User: The target is a bacterial 5-hydroxyisourate hydrolase: MSQLTTHILDTTKGRPATDVTVVLYTPLPGDGWLEMTRGVTNQDGRVPDLLSPTMRLPVGPYKLKFFTQEYFERTNATTFYPYVEIVFTVSDGSHYHVPLLLNAYGYSTYRGS

The starting design is a 77-residue minibinder: SPDLEAARAIAREEGVDLDEEDDEFRADFESLEQALFILRAFARLYAERRRAGGELTPAQLRYFKAVLREFLRLARQ

Modelled complex:
């Protein structure tokens, strides 16, 4: 199982957000970000293989970028957000679940389980 | 490994001196897998740079150097 997992729920439609690109970044010097890996949400709104099962992220900050505009465009919906980015800290080798509760004009996230 | 060969090629092309320490950046990894994961990401970034005409900054090259040096140190264990 990937150490880092996510789940995108479309709170307007009450269903998973499928076929959304999700990218993991680590910081680069000079306010840049280095893409580590990417995936696309499945029919359950998840990316189960974002990291290999043996990979443990080094301790430090990371960013997930969710390409949510394309998702809303597929259903002719307008969104306030061109994308969503969530910066979080990995402080140990435990599992990290970072879900996205999403609608066209708002979102929330939390550390899940 | 192909990831290491790609990293060495970048170091040669950019003139990175692997014998010189850089006090500004340190890379301390628990495993070769962690270092290779980052080196692979750098190889992708470098390839994108060459396609798009963009450049890595000097600070980014110094960070790359630190990661490659730490990988080589771990590989010697």
């Amino acid at each position: 199982m990937s150490q880092l997992t996510t789940h995108i729920l479309d709170t307007t439609k009450g269903r998973p957000a499928t076929d959304v690109t999700v990218v993991l970044y680590t910081p680069l010097p000079g306010d840049g970000w280095l893409e580590m890996t990417r995936g696309v949400t499945n029919q359950d709104g998840r990316v189960p293989d974002l990291l290999s099962p043996t990979m443990r992220l080094p301790v430090g900050p990371y960013k997930l970028k969710f390409f949510t505009q394309e998702y809303f465009e597929r259903t002719n919906a307008t969104t306030f957000y061109p994308y969503v980015e969530i910066v979080f800290t990995v402080s140990d080798g435990s599992h990290y679940h970072v879900p996205l509760l999403l609608n066209a004009y708002g979102y929330s996230t939390y550390r899940g389980s | 490994s192909p990831d290491l060969e790609a990293a060495r090629a970048i170091a040669r092309e950019e003139g990175v001196d692997l014998d010189e320490e850089d006090d500004e950046f340190r890379a301390d990894f628990e495993s070769l897998e962690q270092a290779l994961f980052i080196l692979r990401a750098f190889a992708r970034l470098y390839a994108e740079r060459r396609r798009a005409g963009g450049e890595l900054t000097p600070a980014q090259l110094r960070y790359f150097k630190a990661v490659l040096r730490e990988f080589l140190r771990l590989a010697r264990q």

Where does it sit?

Model: It covers a largely hydrophobic patch of strands and loops. Binder helix 2 lies against target L34 to T37 and the loop from L51 to P58, while helix 3 meets target L28 and P29. All structures here are predicted, and the outcomes are computed from them rather than measured. Each trial is compared with the reference, the best design so far.

User: How does trial 1, L4→V with F37→L, fare?

Model: It ranks far lower. Binder L4 has no steady target contact, but F37 rests against target M36, T37, L51 and M55. Leucine may fill that patch less well, though the variant cannot be placed reliably and neither mutation is isolated.

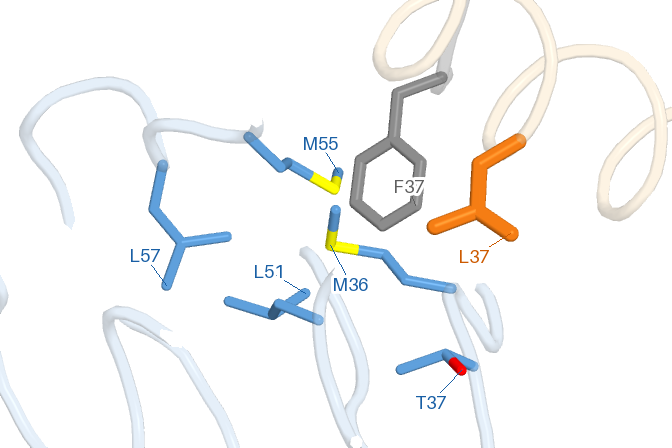
F37→L near target M36, L51 and M55, with the old side chain gray, the new one orange and target residues blue. Only one of the repeated predictions is pictured each time, with dashes for its possible hydrogen bonds; a bond that most other predictions lack is treated as absent in the text.

User: What about E33→T with Y63→L?

Model: The pair is predicted to weaken binding greatly. Binder E33 hydrogen-bonds to target T54, and binder Y63 lies against target L28 and P29. The shorter replacements may not reach, but their positions are uncertain.

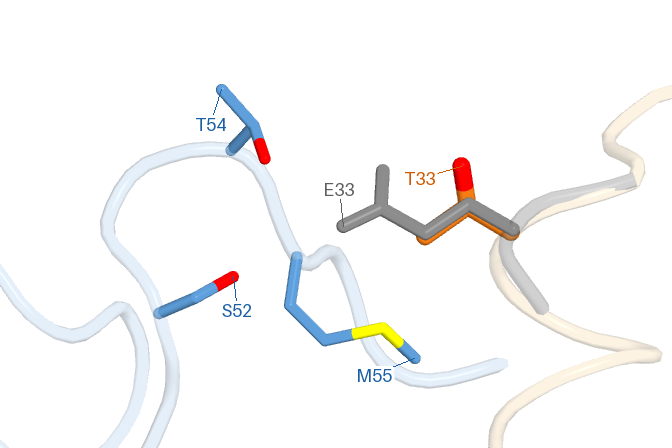
E33→T, overlaid on the reference pose, near target T54 and M55.

User: And F25→A with A59→K?

Model: This ranks far lower, with no dependable binding arrangement. Binder F25 leans on target P29, which binder A59 only grazes. Removing the ring or adding a long, charged side chain there could be responsible.

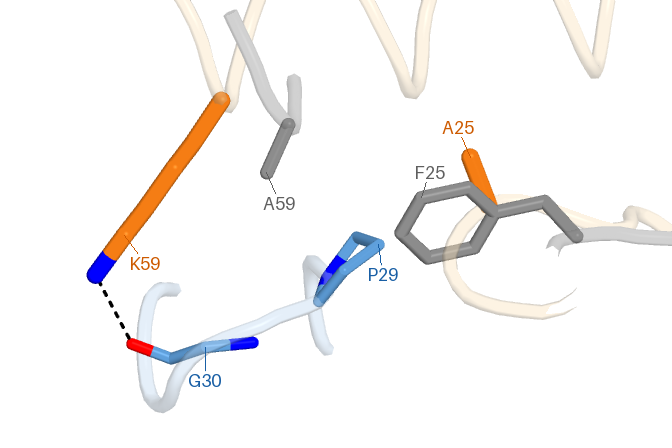
F25→A and A59→K beside target P29 and G30.

User: What do E33→D and Q34→D do?

Model: Predicted binding weakens sharply, and no clear pose emerges. Next to E33, binder Q34 contacts target M55 and P58 and hydrogen-bonds to the R56 backbone. Aspartate is shorter than either binder residue and lacks glutamine's hydrogen-bond donor, so these polar links plausibly suffer.

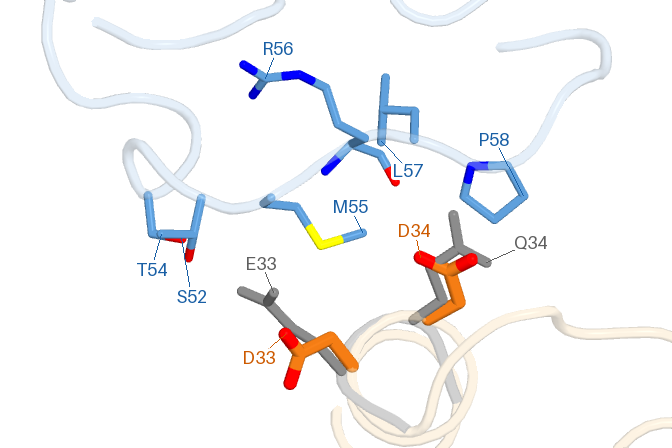
E33→D and Q34→D, overlaid on the reference pose, near target T54, M55 and R56.

User: How about L45→M with Q60→Y?

Model: The variant ranks far lower and has no trustworthy placement. Binder L45 meets target L34, and binder Q60 meets target L28. A flexible methionine or bulky tyrosine may fit these leucines poorly.

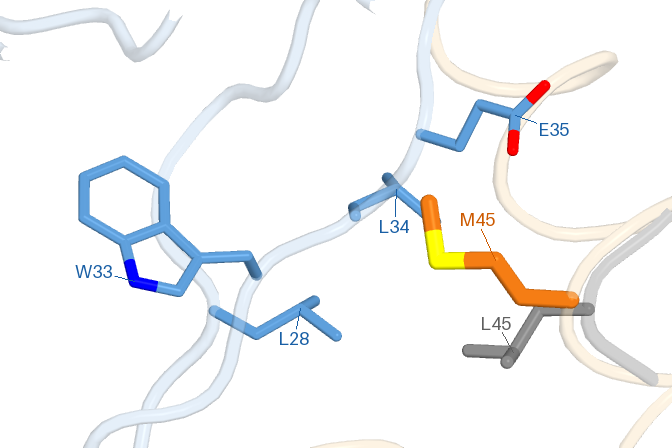
L45→M, overlaid on the reference pose, near target L28 and L34.

User: Trial 6 pairs E33→K with I38→L. What happens?

Model: It ranks far lower, leaving the new contacts unresolved. Lysine cannot accept a hydrogen bond from target T54 as glutamate can. Binder I38 only brushes target L34 and M36, but its altered branching may also matter.

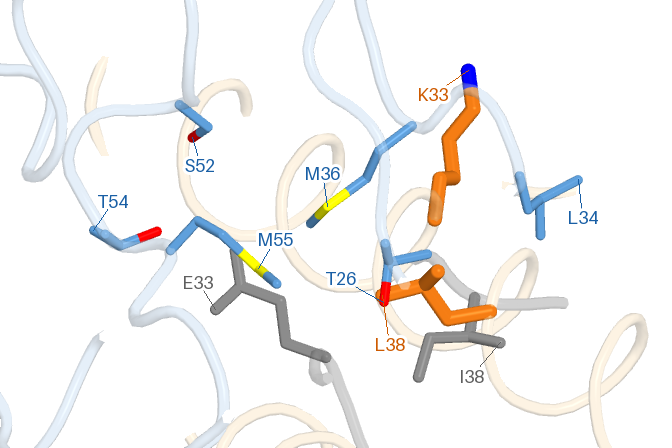
E33→K and I38→L near target L34, M36 and T54.

User: And F37→Y with L45→S?

Model: Much weaker binding is predicted, without a convincing pose. Tyrosine would bring a hydroxyl toward target M36, L51 and M55, while serine offers target L34 little nonpolar surface. Either could disrupt hydrophobic packing.

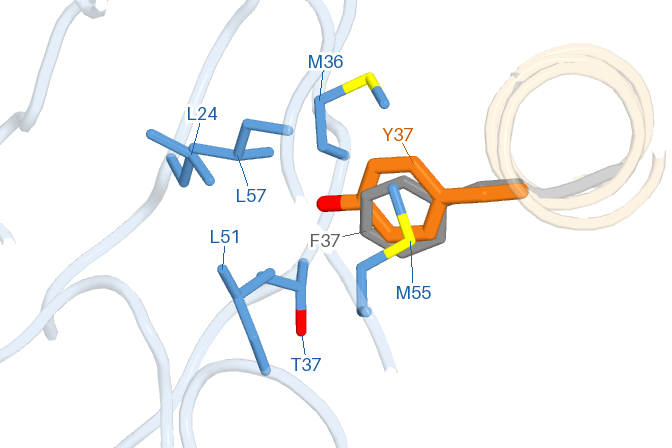
F37→Y, overlaid on the reference pose, near target M36, L51 and M55.

User: What comes of Q34→V with A41→L?

Model: It ranks far lower and cannot be positioned with confidence. Valine cannot reproduce glutamine's hydrogen bond to the target R56 backbone, and leucine may crowd target L34 where the small alanine fits.

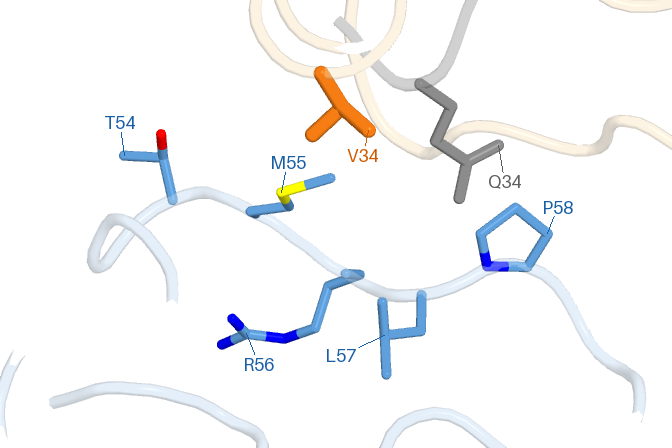
Q34→V near target M55, R56 and P58.

User: What if E33→T and I38→L are combined?

Model: Together they rank far lower, with no reliable pose. Threonine may fall short of target T54, or leucine may sit badly by target M36. Both have appeared in other losing pairs, but neither alone.

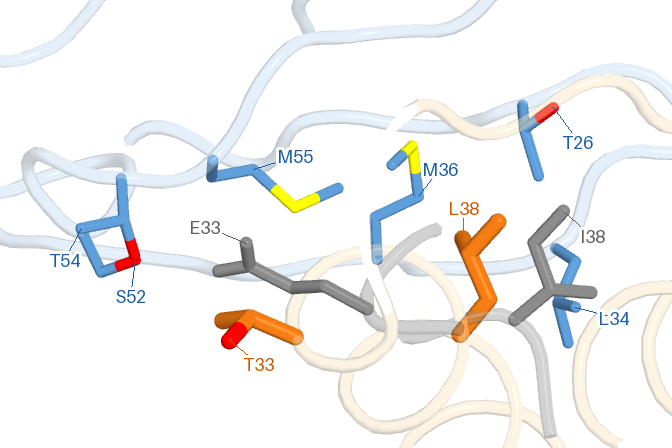
E33→T and I38→L near target M36, T54 and M55.

User: How does trial 10, F25→D with L68→I, fare?

Model: It ranks higher and becomes the reference, carrying both mutations forward. Binder position 25 gives up its contact with target P29, and position 68 has no steady contact before or after. Target L28 now meets binder L45 and loses binder Y63. The F25 ring appears dispensable, but these contacts do not clearly explain the gain.

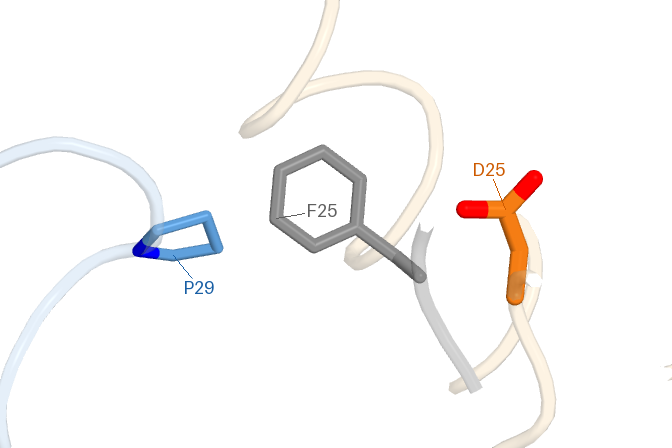
F25→D near target P29.

User: What about L45→E with Q60→W?

Model: These are predicted to weaken binding greatly, and the pose becomes uncertain. Glutamate would put a charge against target L28 and L34. Binder Q60 hydrogen-bonds to the target P29 backbone in this reference, a link that bulky tryptophan may not keep.

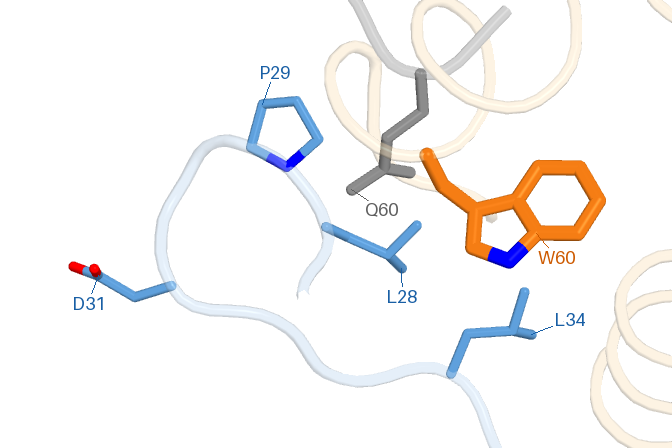
Q60→W near target L28, P29 and D31.

User: And F37→Y with I38→W?

Model: That ranks far lower, with no credible placement. Binder F37 and I38 both rest on target M36, so the added hydroxyl or the much larger indole may not be accommodated.

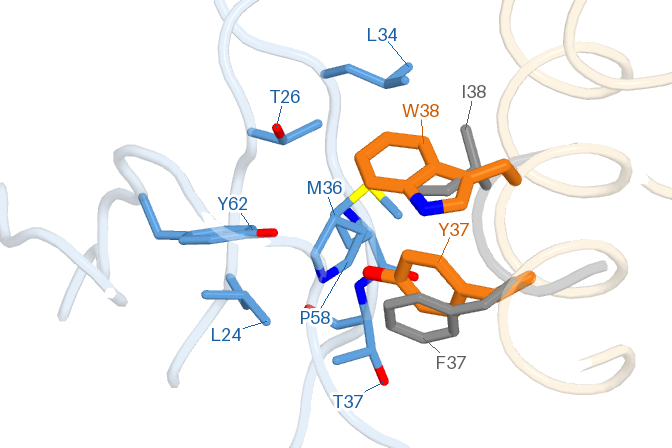
F37→Y and I38→W, overlaid on the reference pose, near target L34, M36 and P58.

User: What do F42→W and Q60→L do?

Model: Predicted binding weakens sharply, and the new contacts are unclear. Tryptophan may be too large for binder F42's place against target L28 and L34. Leucine's side chain cannot hydrogen-bond to the target P29 backbone.

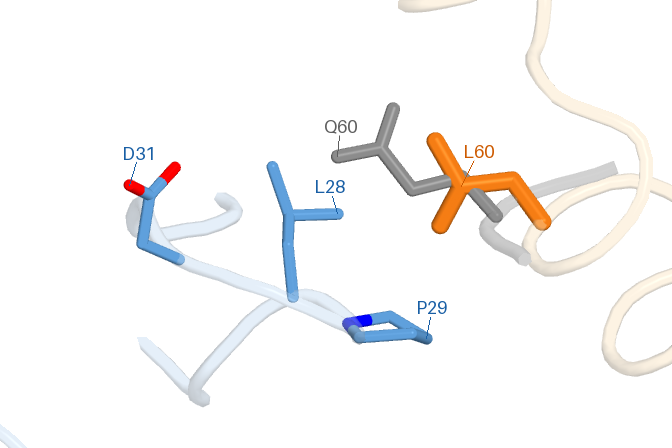
Q60→L, overlaid on the reference pose, near target L28 and P29.

User: How about E33→S with A59→F?

Model: It ranks far lower and lacks a well-defined pose. In this reference, binder E33 hydrogen-bonds to target S52 and T54, which serine may be too short to bridge. Phenylalanine could also crowd target P29.

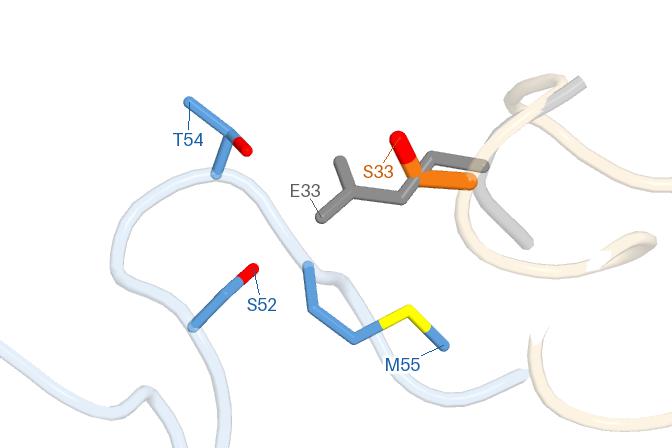
E33→S, overlaid on the reference pose, near target S52 and T54.

User: Trial 15 pairs L39→F with F42→Y. What happens?

Model: The pair is predicted to strengthen binding, and both mutations join the reference. Binder Y42 keeps phenylalanine's contacts with target L28 and L34, as suits a ring of similar shape. Position 39 has no steady target contact with either side chain, so the source of the gain is unexplained.

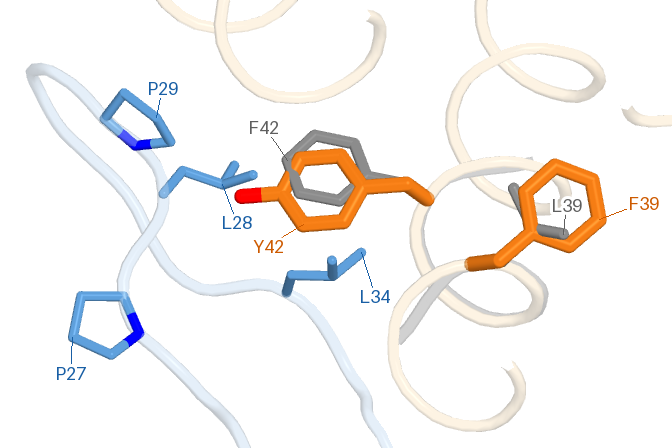
L39→F and F42→Y, with target P27, L28, P29 and L34.

User: And Q34→A with Y42→F?

Model: This ranks lower. Binder A34 still touches target P58 but loses M55 and the R56 backbone hydrogen bond. Binder F42 keeps target L28 and L34 and adds P29. Elsewhere, binder F29 gains target P58, while binder Q60 loses target L28. The missing glutamine is a plausible cause, though the reversal at 42 may contribute.

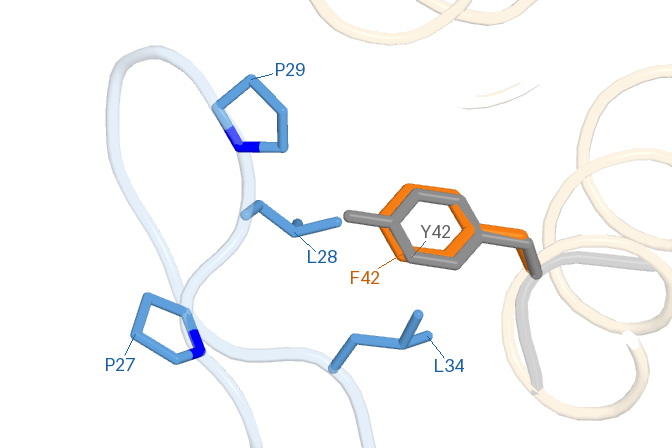
Y42→F near target L28, P29 and L34.

User: What about E33→Y with I38→F?

Model: The combination ranks far lower, and where it would sit is unclear. Tyrosine is unlikely to reproduce glutamate's hydrogen bonds to target S52 and T54. Phenylalanine may be too bulky where binder I38 nestles against target M36 and P58.

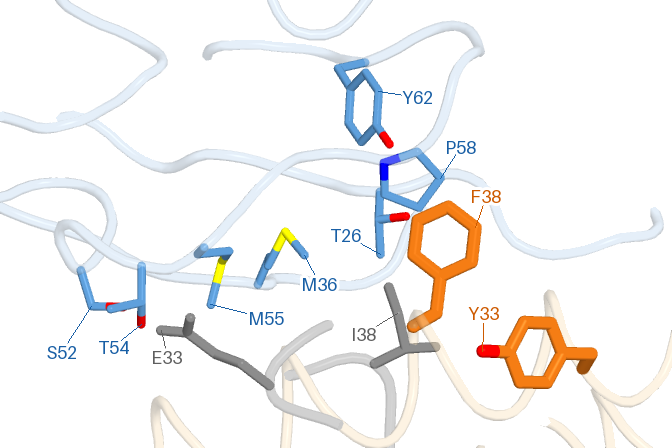
E33→Y and I38→F near target M36, S52, T54 and P58.

User: What comes of F37→L with A59→E?

Model: It is predicted to weaken binding. Binder L37 holds target M36 and M55 but loses T37 and L51, while binder E59 settles against target P29. Binder I38, A41 and Q60 lose target P58, M36 and L28, respectively. As in trial 1, leucine may underfill the patch, but again its effect is not isolated.

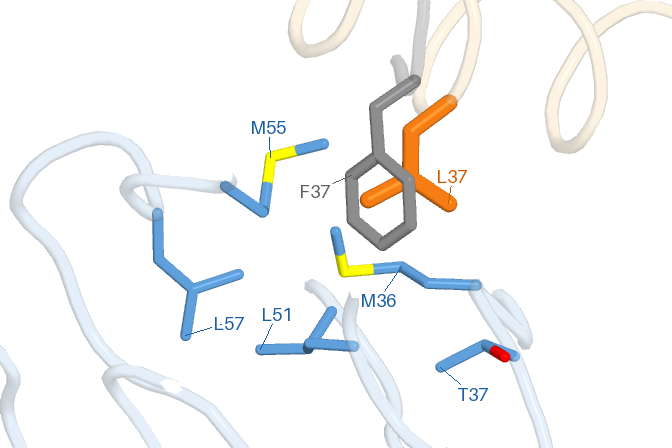
F37→L near target M36, T37, L51 and M55.

User: Which design is best overall?

Model: The reference from trial 15, carrying F25→D, L39→F, F42→Y and L68→I, ranks far higher than the start and has a confidently predicted interface. Its sequence is: SPDLEAARAIAREEGVDLDEEDDEDRADFESLEQALFIFRAYARLYAERRRAGGELTPAQLRYFKAVIREFLRLARQ

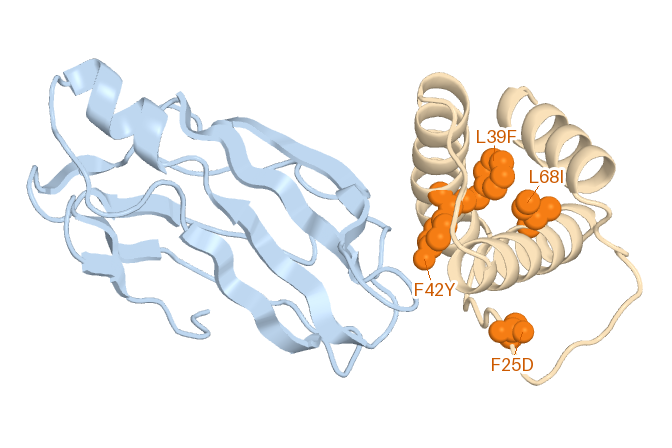
The final complex, with the target pale blue, the binder pale orange and the side chains that differ from the start as orange spheres.

User: What does this target want from a binder?

Model: The predictions favor a closely fitted hydrophobic face on binder helix 2. Phenylalanine at 37 spans target M36, T37, L51 and M55, with isoleucine at 38 against target M36 and P58 and a small alanine at 41 against target L34 and M36. Tyrosine at 42 and leucine at 45 cover target L28 and L34.

Around that face, they favor long polar side chains. Binder E33 hydrogen-bonds to target S52 and T54, while binder Q34, R44 and Q60 reach the backbones of target R56, E35 and P29, respectively. Binder Y63 adds a ring against target P29.

They disfavor replacing binder E33, Q34 or Q60, using leucine or tyrosine at 37, adding bulk at 38, 41 or 59, and putting tryptophan at 42 or a polar side chain at 45. Because the mutations come in pairs, each preference for a single position remains an inference.